# Reading a minibinder interface through its substitutions

The target is an HTH arsR-type domain-containing protein from Bacilli.

Target sequence: MTIKLLNIDDEKRARIFKALSEKKRIEIVRYLMERPQANSCGEIGRTLGMDKSNVTYHLKIMNDAELIHVVREGQNKKIHLVKDMFNAAVPGFLDSL

Starting minibinder: MSNRELAEEFVALFFENNPSLSAREVAEAIYYWGDDNEKMSEEDFEEFMGFVKEIAREVFGDN

Predicted structure:
């Protein structure tokens, strides 16, 4: 079905808006835009003044919304924004940051 | 902070934010997103995750 290839239904849209309704998660989005090769919860936490546990929880919420993606490279994790998802669900949002 | 104390901090924060999560969901999230690459050896991470699983079952229930 070609409509399913649009890949954003109302349930996913709700998860995306829930993920973006928190100020700290918007700070994480901005951080990842400025540092496209950010590697870890620890690095994010130190830069944004957040405990690792808080960063971990926020990243789970963002991942449930498919707004971030992790690539593992050996011992390191690289956390990336899924920019196509932002552009599809909230056009212009990333440019406004 | 010991690995057990760290695991308690992570699990408690998840419970504070959403007590309706399952223990499995919490442990999987912490495993997937937990800091395993800066100051924690593979052995330390395995011990940490062992405590996470134990504590999450105690806090969120075994359902």

Every structure and outcome here comes from computational prediction, not from measurement.

## G34K

What's the likely effect of G34K? Likely a loss in binding against the starting design, our first baseline. The binder's loop residue G34 only grazes target T56 and K77, and with lysine there is no reliable model of the complex. A positive charge near target K77 may be unwelcome, and glycine stays.

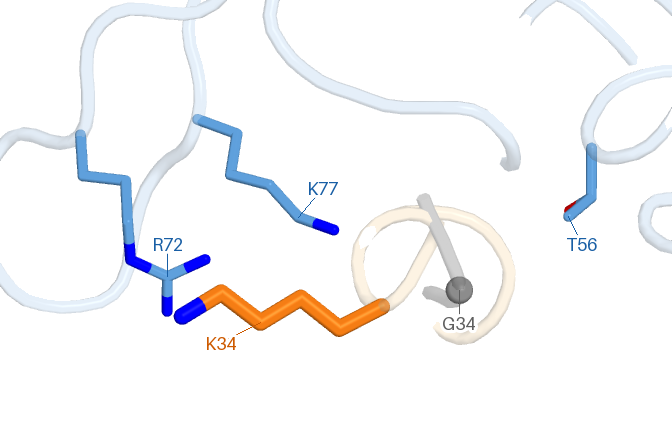
G34K laid onto the earlier pose near target T56, R72 and K77, with the old side chain gray, the new one orange and target residues blue. These views use one predicted model apiece and draw its polar contacts as dashes; the text goes by what most predictions agree on, which may be fewer bonds.

## F14L+D35F

Is binding worse or better with F14L+D35F? Worse, by prediction. F14, on the binder's first helix, rests against target T56, Y57 and K60, while loop residue D35 has no consistent partner. Leucine may cover that patch less well than a ring, but the variant's placement is uncertain and either substitution could be responsible.

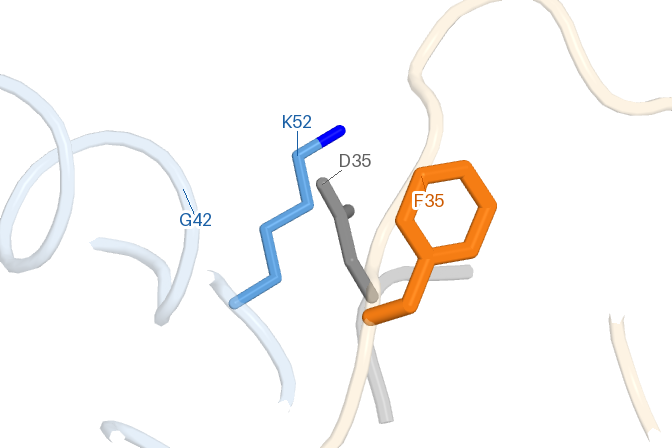
D35F with target G42 and K52.

## E9N+F10R

If E9N+F10R were built, would it beat the baseline? Probably not; it is predicted to fall short. On the binder's first helix, E9 hydrogen-bonds to target S53 near the like-charged D51, and F10 lies against target K52, S53 and T56. The variant finds no convincing fit, perhaps because arginine brings a positive charge beside target K52.

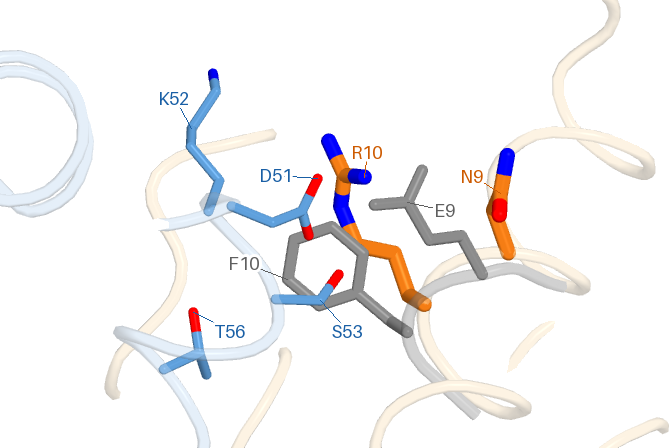
F10R and E9N with target D51, K52, S53 and T56.

## E9V+N37E

Is E9V+N37E better, worse or the same? Worse, in the model. Valine cannot make binder E9's side-chain hydrogen bond to target S53, and glutamate adds charge where binder N37 lightly brushes target Q75 and N76. Without a dependable structure for the variant, the cause remains open.

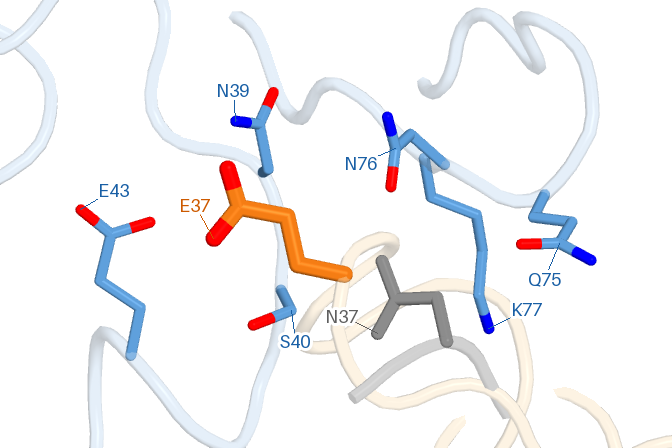
N37E laid onto the earlier pose near target E43, Q75, N76 and K77.

## E9S+W33S

What should we expect from E9S+W33S? A predicted loss in binding, so the starting design remains the baseline. W33, on the binder's second helix, spreads across target T56, L59, N63, I68, V70 and I79. Small, polar serine would plausibly leave this largely hydrophobic patch uncovered, though the variant cannot be placed reliably and E9S may contribute.

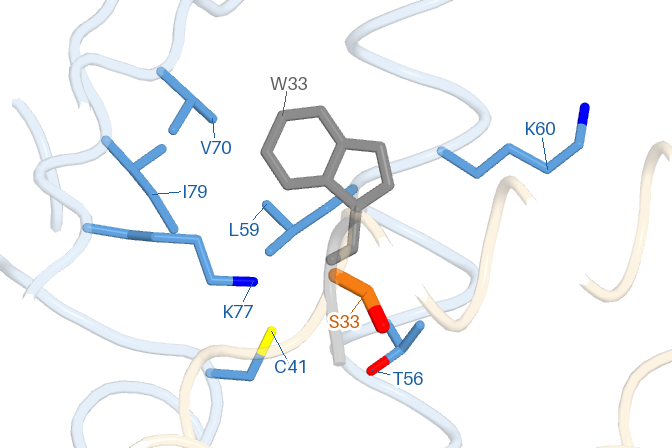
W33S laid onto the earlier pose near target T56, L59, V70 and I79.

## N37S+K39D

Does N37S+K39D make binding worse or better? Better, by prediction, and this variant becomes the baseline. Binder K39 has no steady partner, whereas D39 forms salt bridges with target R46 and K52 and leans on the latter. Binder S37 gives up asparagine's faint contacts. Matching the target's positive charge is the likeliest explanation, although the substitutions are not tested apart.

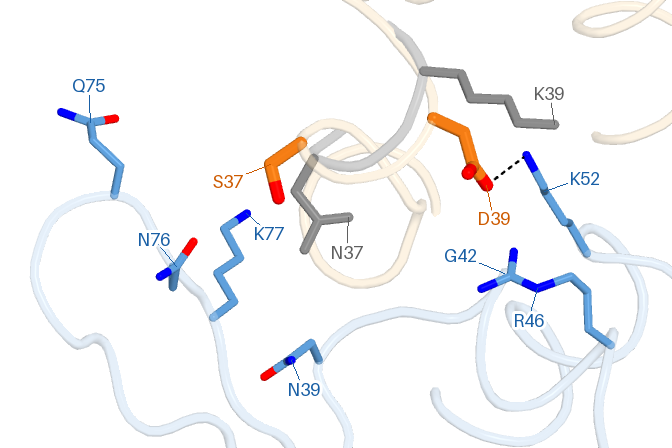
N37S and K39D with target R46, K52, Q75 and N76.

## F10Q+Y32V

Would F10Q+Y32V outdo the new baseline? Probably not; it is predicted to fall far short. Both binder rings go: F10 from against target K52, S53 and T56, and Y32 from against target V70. No trustworthy arrangement emerges. Lost nonpolar packing is a reasonable guess, but we cannot divide the blame.

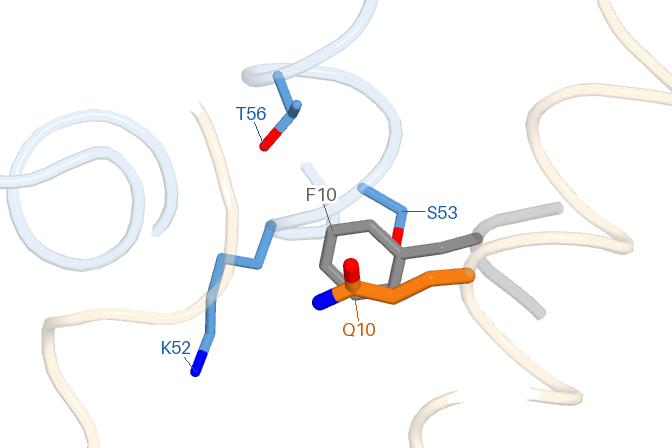
F10Q with target K52, S53 and T56.

## L13A+N17H

How does L13A+N17H compare: better, worse or the same? Better in the model, and both substitutions carry forward. On the binder's first helix, L13 touches target S53 and N54, while A13 reaches only S53. Binder H17 keeps asparagine's contact with target Y57 and adds a hydrogen bond to N54. The smaller alanine may open access to that polar partner.

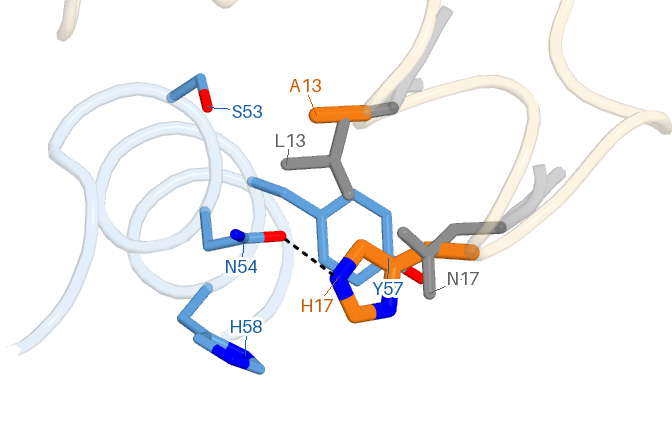
L13A and N17H with target S53, N54, Y57 and H58.

## H17N+Y32K

What's the likely effect of H17N+Y32K? Likely no real change, so the baseline stands. Binder N17 now bonds to target N54 and meets Y57 just as histidine does, so that hydrogen bond does not require histidine. Binder K32 preserves the packing against target V70, presumably through its hydrocarbon stem, but lacks Y32's backbone hydrogen bond to target R72.

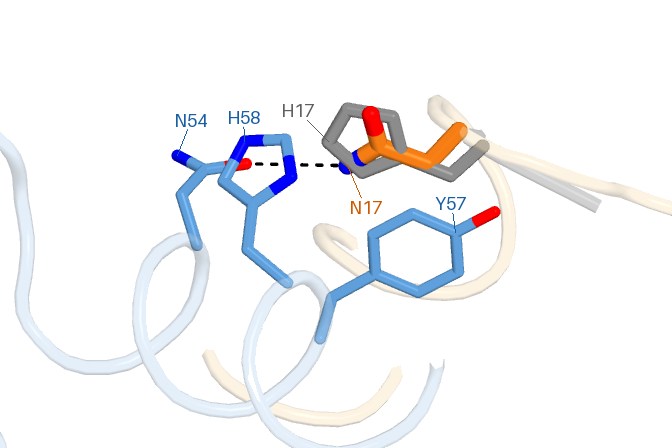
H17N with target N54, Y57 and H58.

## F10V

Is binding worse or better with F10V? Far worse, by prediction, and here a single substitution isolates the position. With the binder's ring removed from target K52, S53 and T56, the model cannot settle on a complex. Valine is hydrophobic too, so this site seems to need phenylalanine's reach and flat face as well.

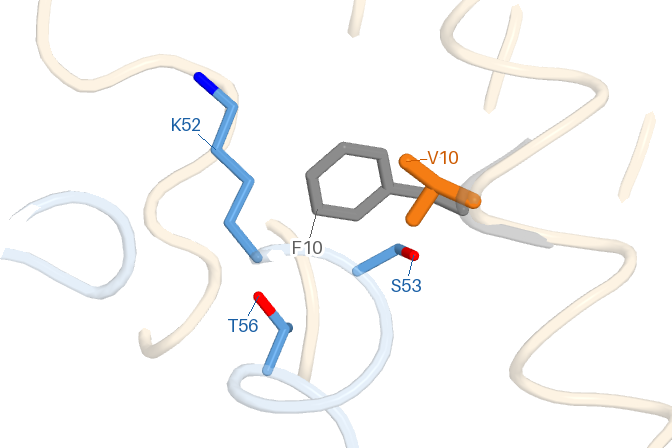
F10V laid onto the earlier pose near target K52, S53 and T56.

## E9N+E38K

Assuming E9N+E38K were built, would it beat the baseline? Probably not; it is expected to bind less well. Binder N9 removes a like-charge pairing with target D51 but scarcely reaches S53. Binder E38 forms a salt bridge with target R46, whereas K38 only skims target N76. Losing the bridge may outweigh any relief from repulsion.

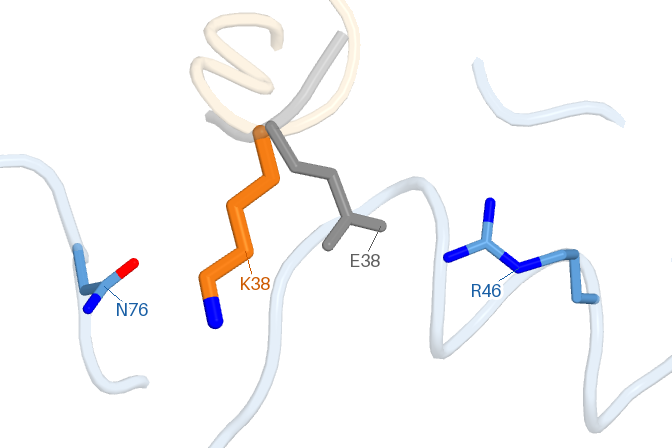
E38K with target R46 and N76.

## Y32L+W33L

Is Y32L+W33L better, worse or the same? Better, as computed, and it becomes the baseline. Binder L32 still meets target V70, and a backbone hydrogen bond to target R72 now comes from binder Y31 instead of position 32. Binder L33 keeps target L59, K60 and V70 while releasing N63, I68 and I79. Aromatic rings appear unnecessary here, though the contacts alone do not explain the gain.

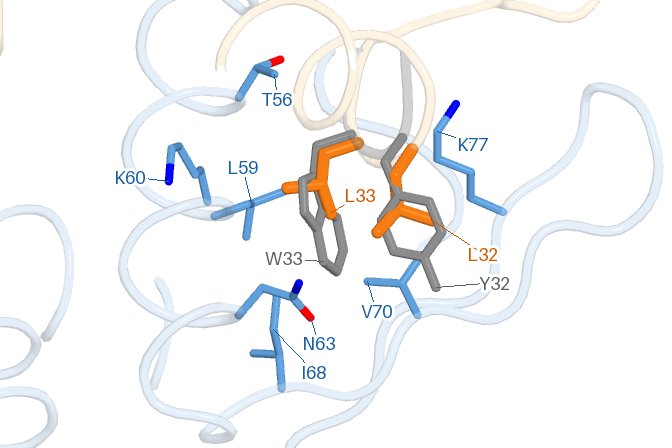
W33L and Y32L with target L59, K60, N63, I68 and V70.

## F10Y+F14M

What is F10Y+F14M likely to do? It is predicted to weaken binding, so both phenylalanines stay. Binder Y10 keeps the same partners, target K52, S53 and T56. Binder M14 holds target T56 and Y57 but loses K60. The cost could lie in that lost packing or in accommodating tyrosine's hydroxyl.

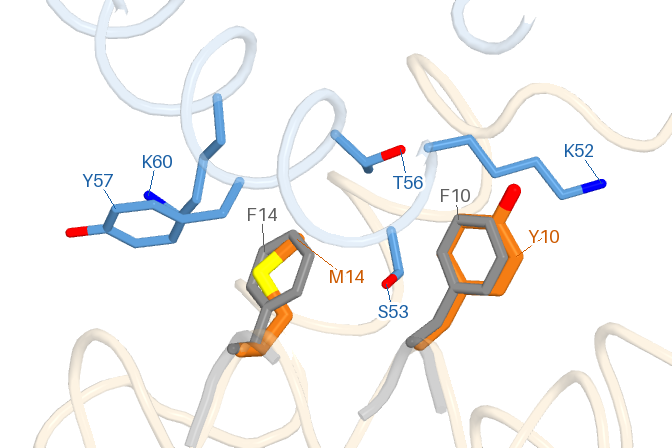
F14M and F10Y with target K52, S53, T56, Y57 and K60.

## E9T+G34W

Is binding worse or better with E9T+G34W? Neither; it is predicted to be about unchanged, and the baseline holds. Binder T9 removes the charge near target D51, while W34 trades glycine's backbone hydrogen bond to target K77 for a glancing touch. Binder Y31 moves its backbone bond from target R72 to K77, and binder L33 gains target T56, perhaps compensating. Bulk at position 34 is apparently tolerable in this setting.

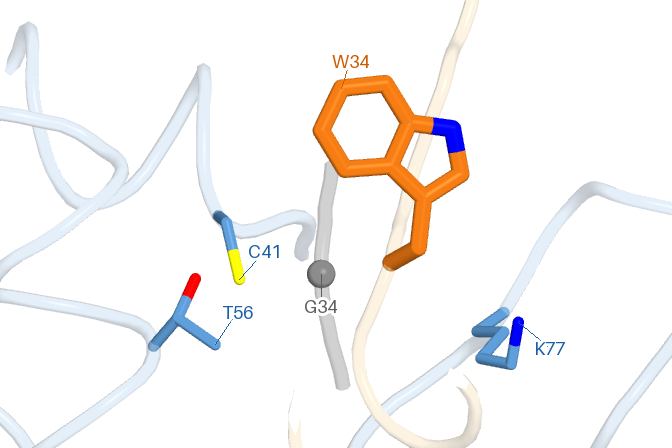
G34W with target C41, T56 and K77.

## D35P

Would D35P, if built, beat the baseline? Most likely yes, by prediction, and proline is kept. Binder D35 sits against target S40 and C41 and hydrogen-bonds to the backbone of G42; P35 instead makes a backbone hydrogen bond to target K77. Binder Y31 also shifts its backbone bond from target R72 to K77, and binder S37 gains a hydrogen bond to target N76. Proline's rigidity may hold the loop in a shape that suits this strand.

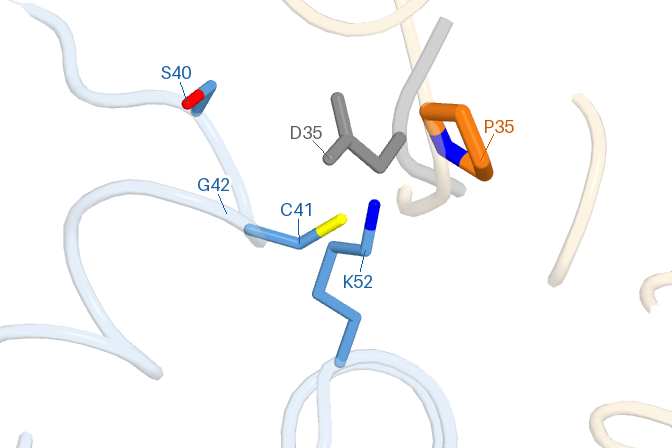
D35P with target S40, C41, G42 and K52.

## E9D+A29F

Does E9D+A29F come out better, worse or the same? Worse, in the model, so neither is kept. Binder D9 hydrogen-bonds to target S53 but remains near the negative D51, and binder F29 meets target K60 as alanine does. Binder H17 loses its bond to target N54, and binder L21 its contact with K60, while new contacts form with target G42 and Q75. The larger ring may push the binder out of position, though its effect is not isolated.

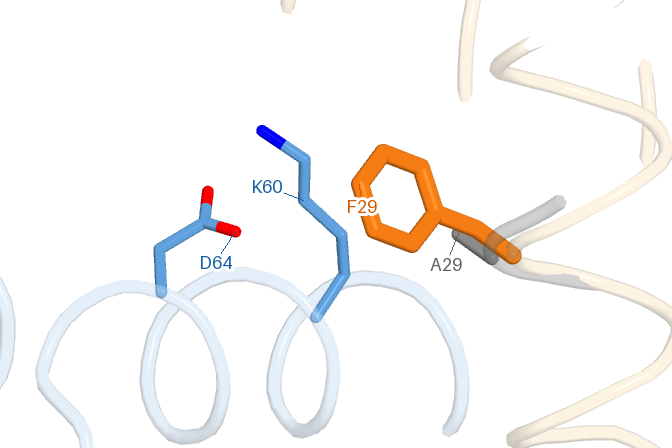
A29F with target K60 and D64.

## What this target wants from a binder

The best design carries L13A+N17H+Y32L+W33L+D35P+N37S+K39D. It is predicted to bind far better than the start, with a confidently modelled interface.

Final sequence: MSNRELAEEFVAAFFEHNPSLSAREVAEAIYLLGPDSEDMSEEDFEEFMGFVKEIAREVFGDN

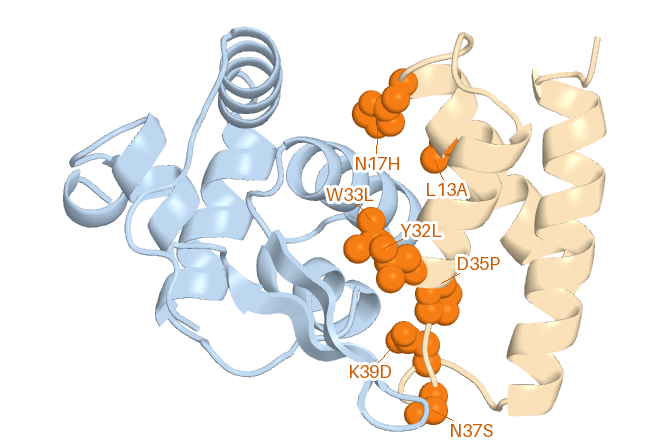
The whole final complex, with the target pale blue, the binder pale orange and side chains that differ from the start as orange spheres.

On the binder's first helix, the predictions favor phenylalanine at 10 and 14, against the target helix running through K52 to K60. The evidence is firmest for F10. They also favor a small residue at 13 paired with a hydrogen-bonding one at 17, facing target N54 and Y57.

On the second helix, they favor leucines at 32 and 33 against target V70, L59 and K60, with alanine retained at 29. In the following loop they favor proline at 35, within a stretch whose backbone bonds to target K77. Acidic residues at binder 38 and 39 also appear helpful, although their salt bridges are absent from the final model.

The clearest thing to avoid is replacing binder F10. Lysine at 34 also fares poorly, as do variants that include serine at 33, phenylalanine at 29 or 35, or lysine at 38. Binder E9 sits near a like charge, yet no variant that changes it, always alongside another substitution, improves predicted binding.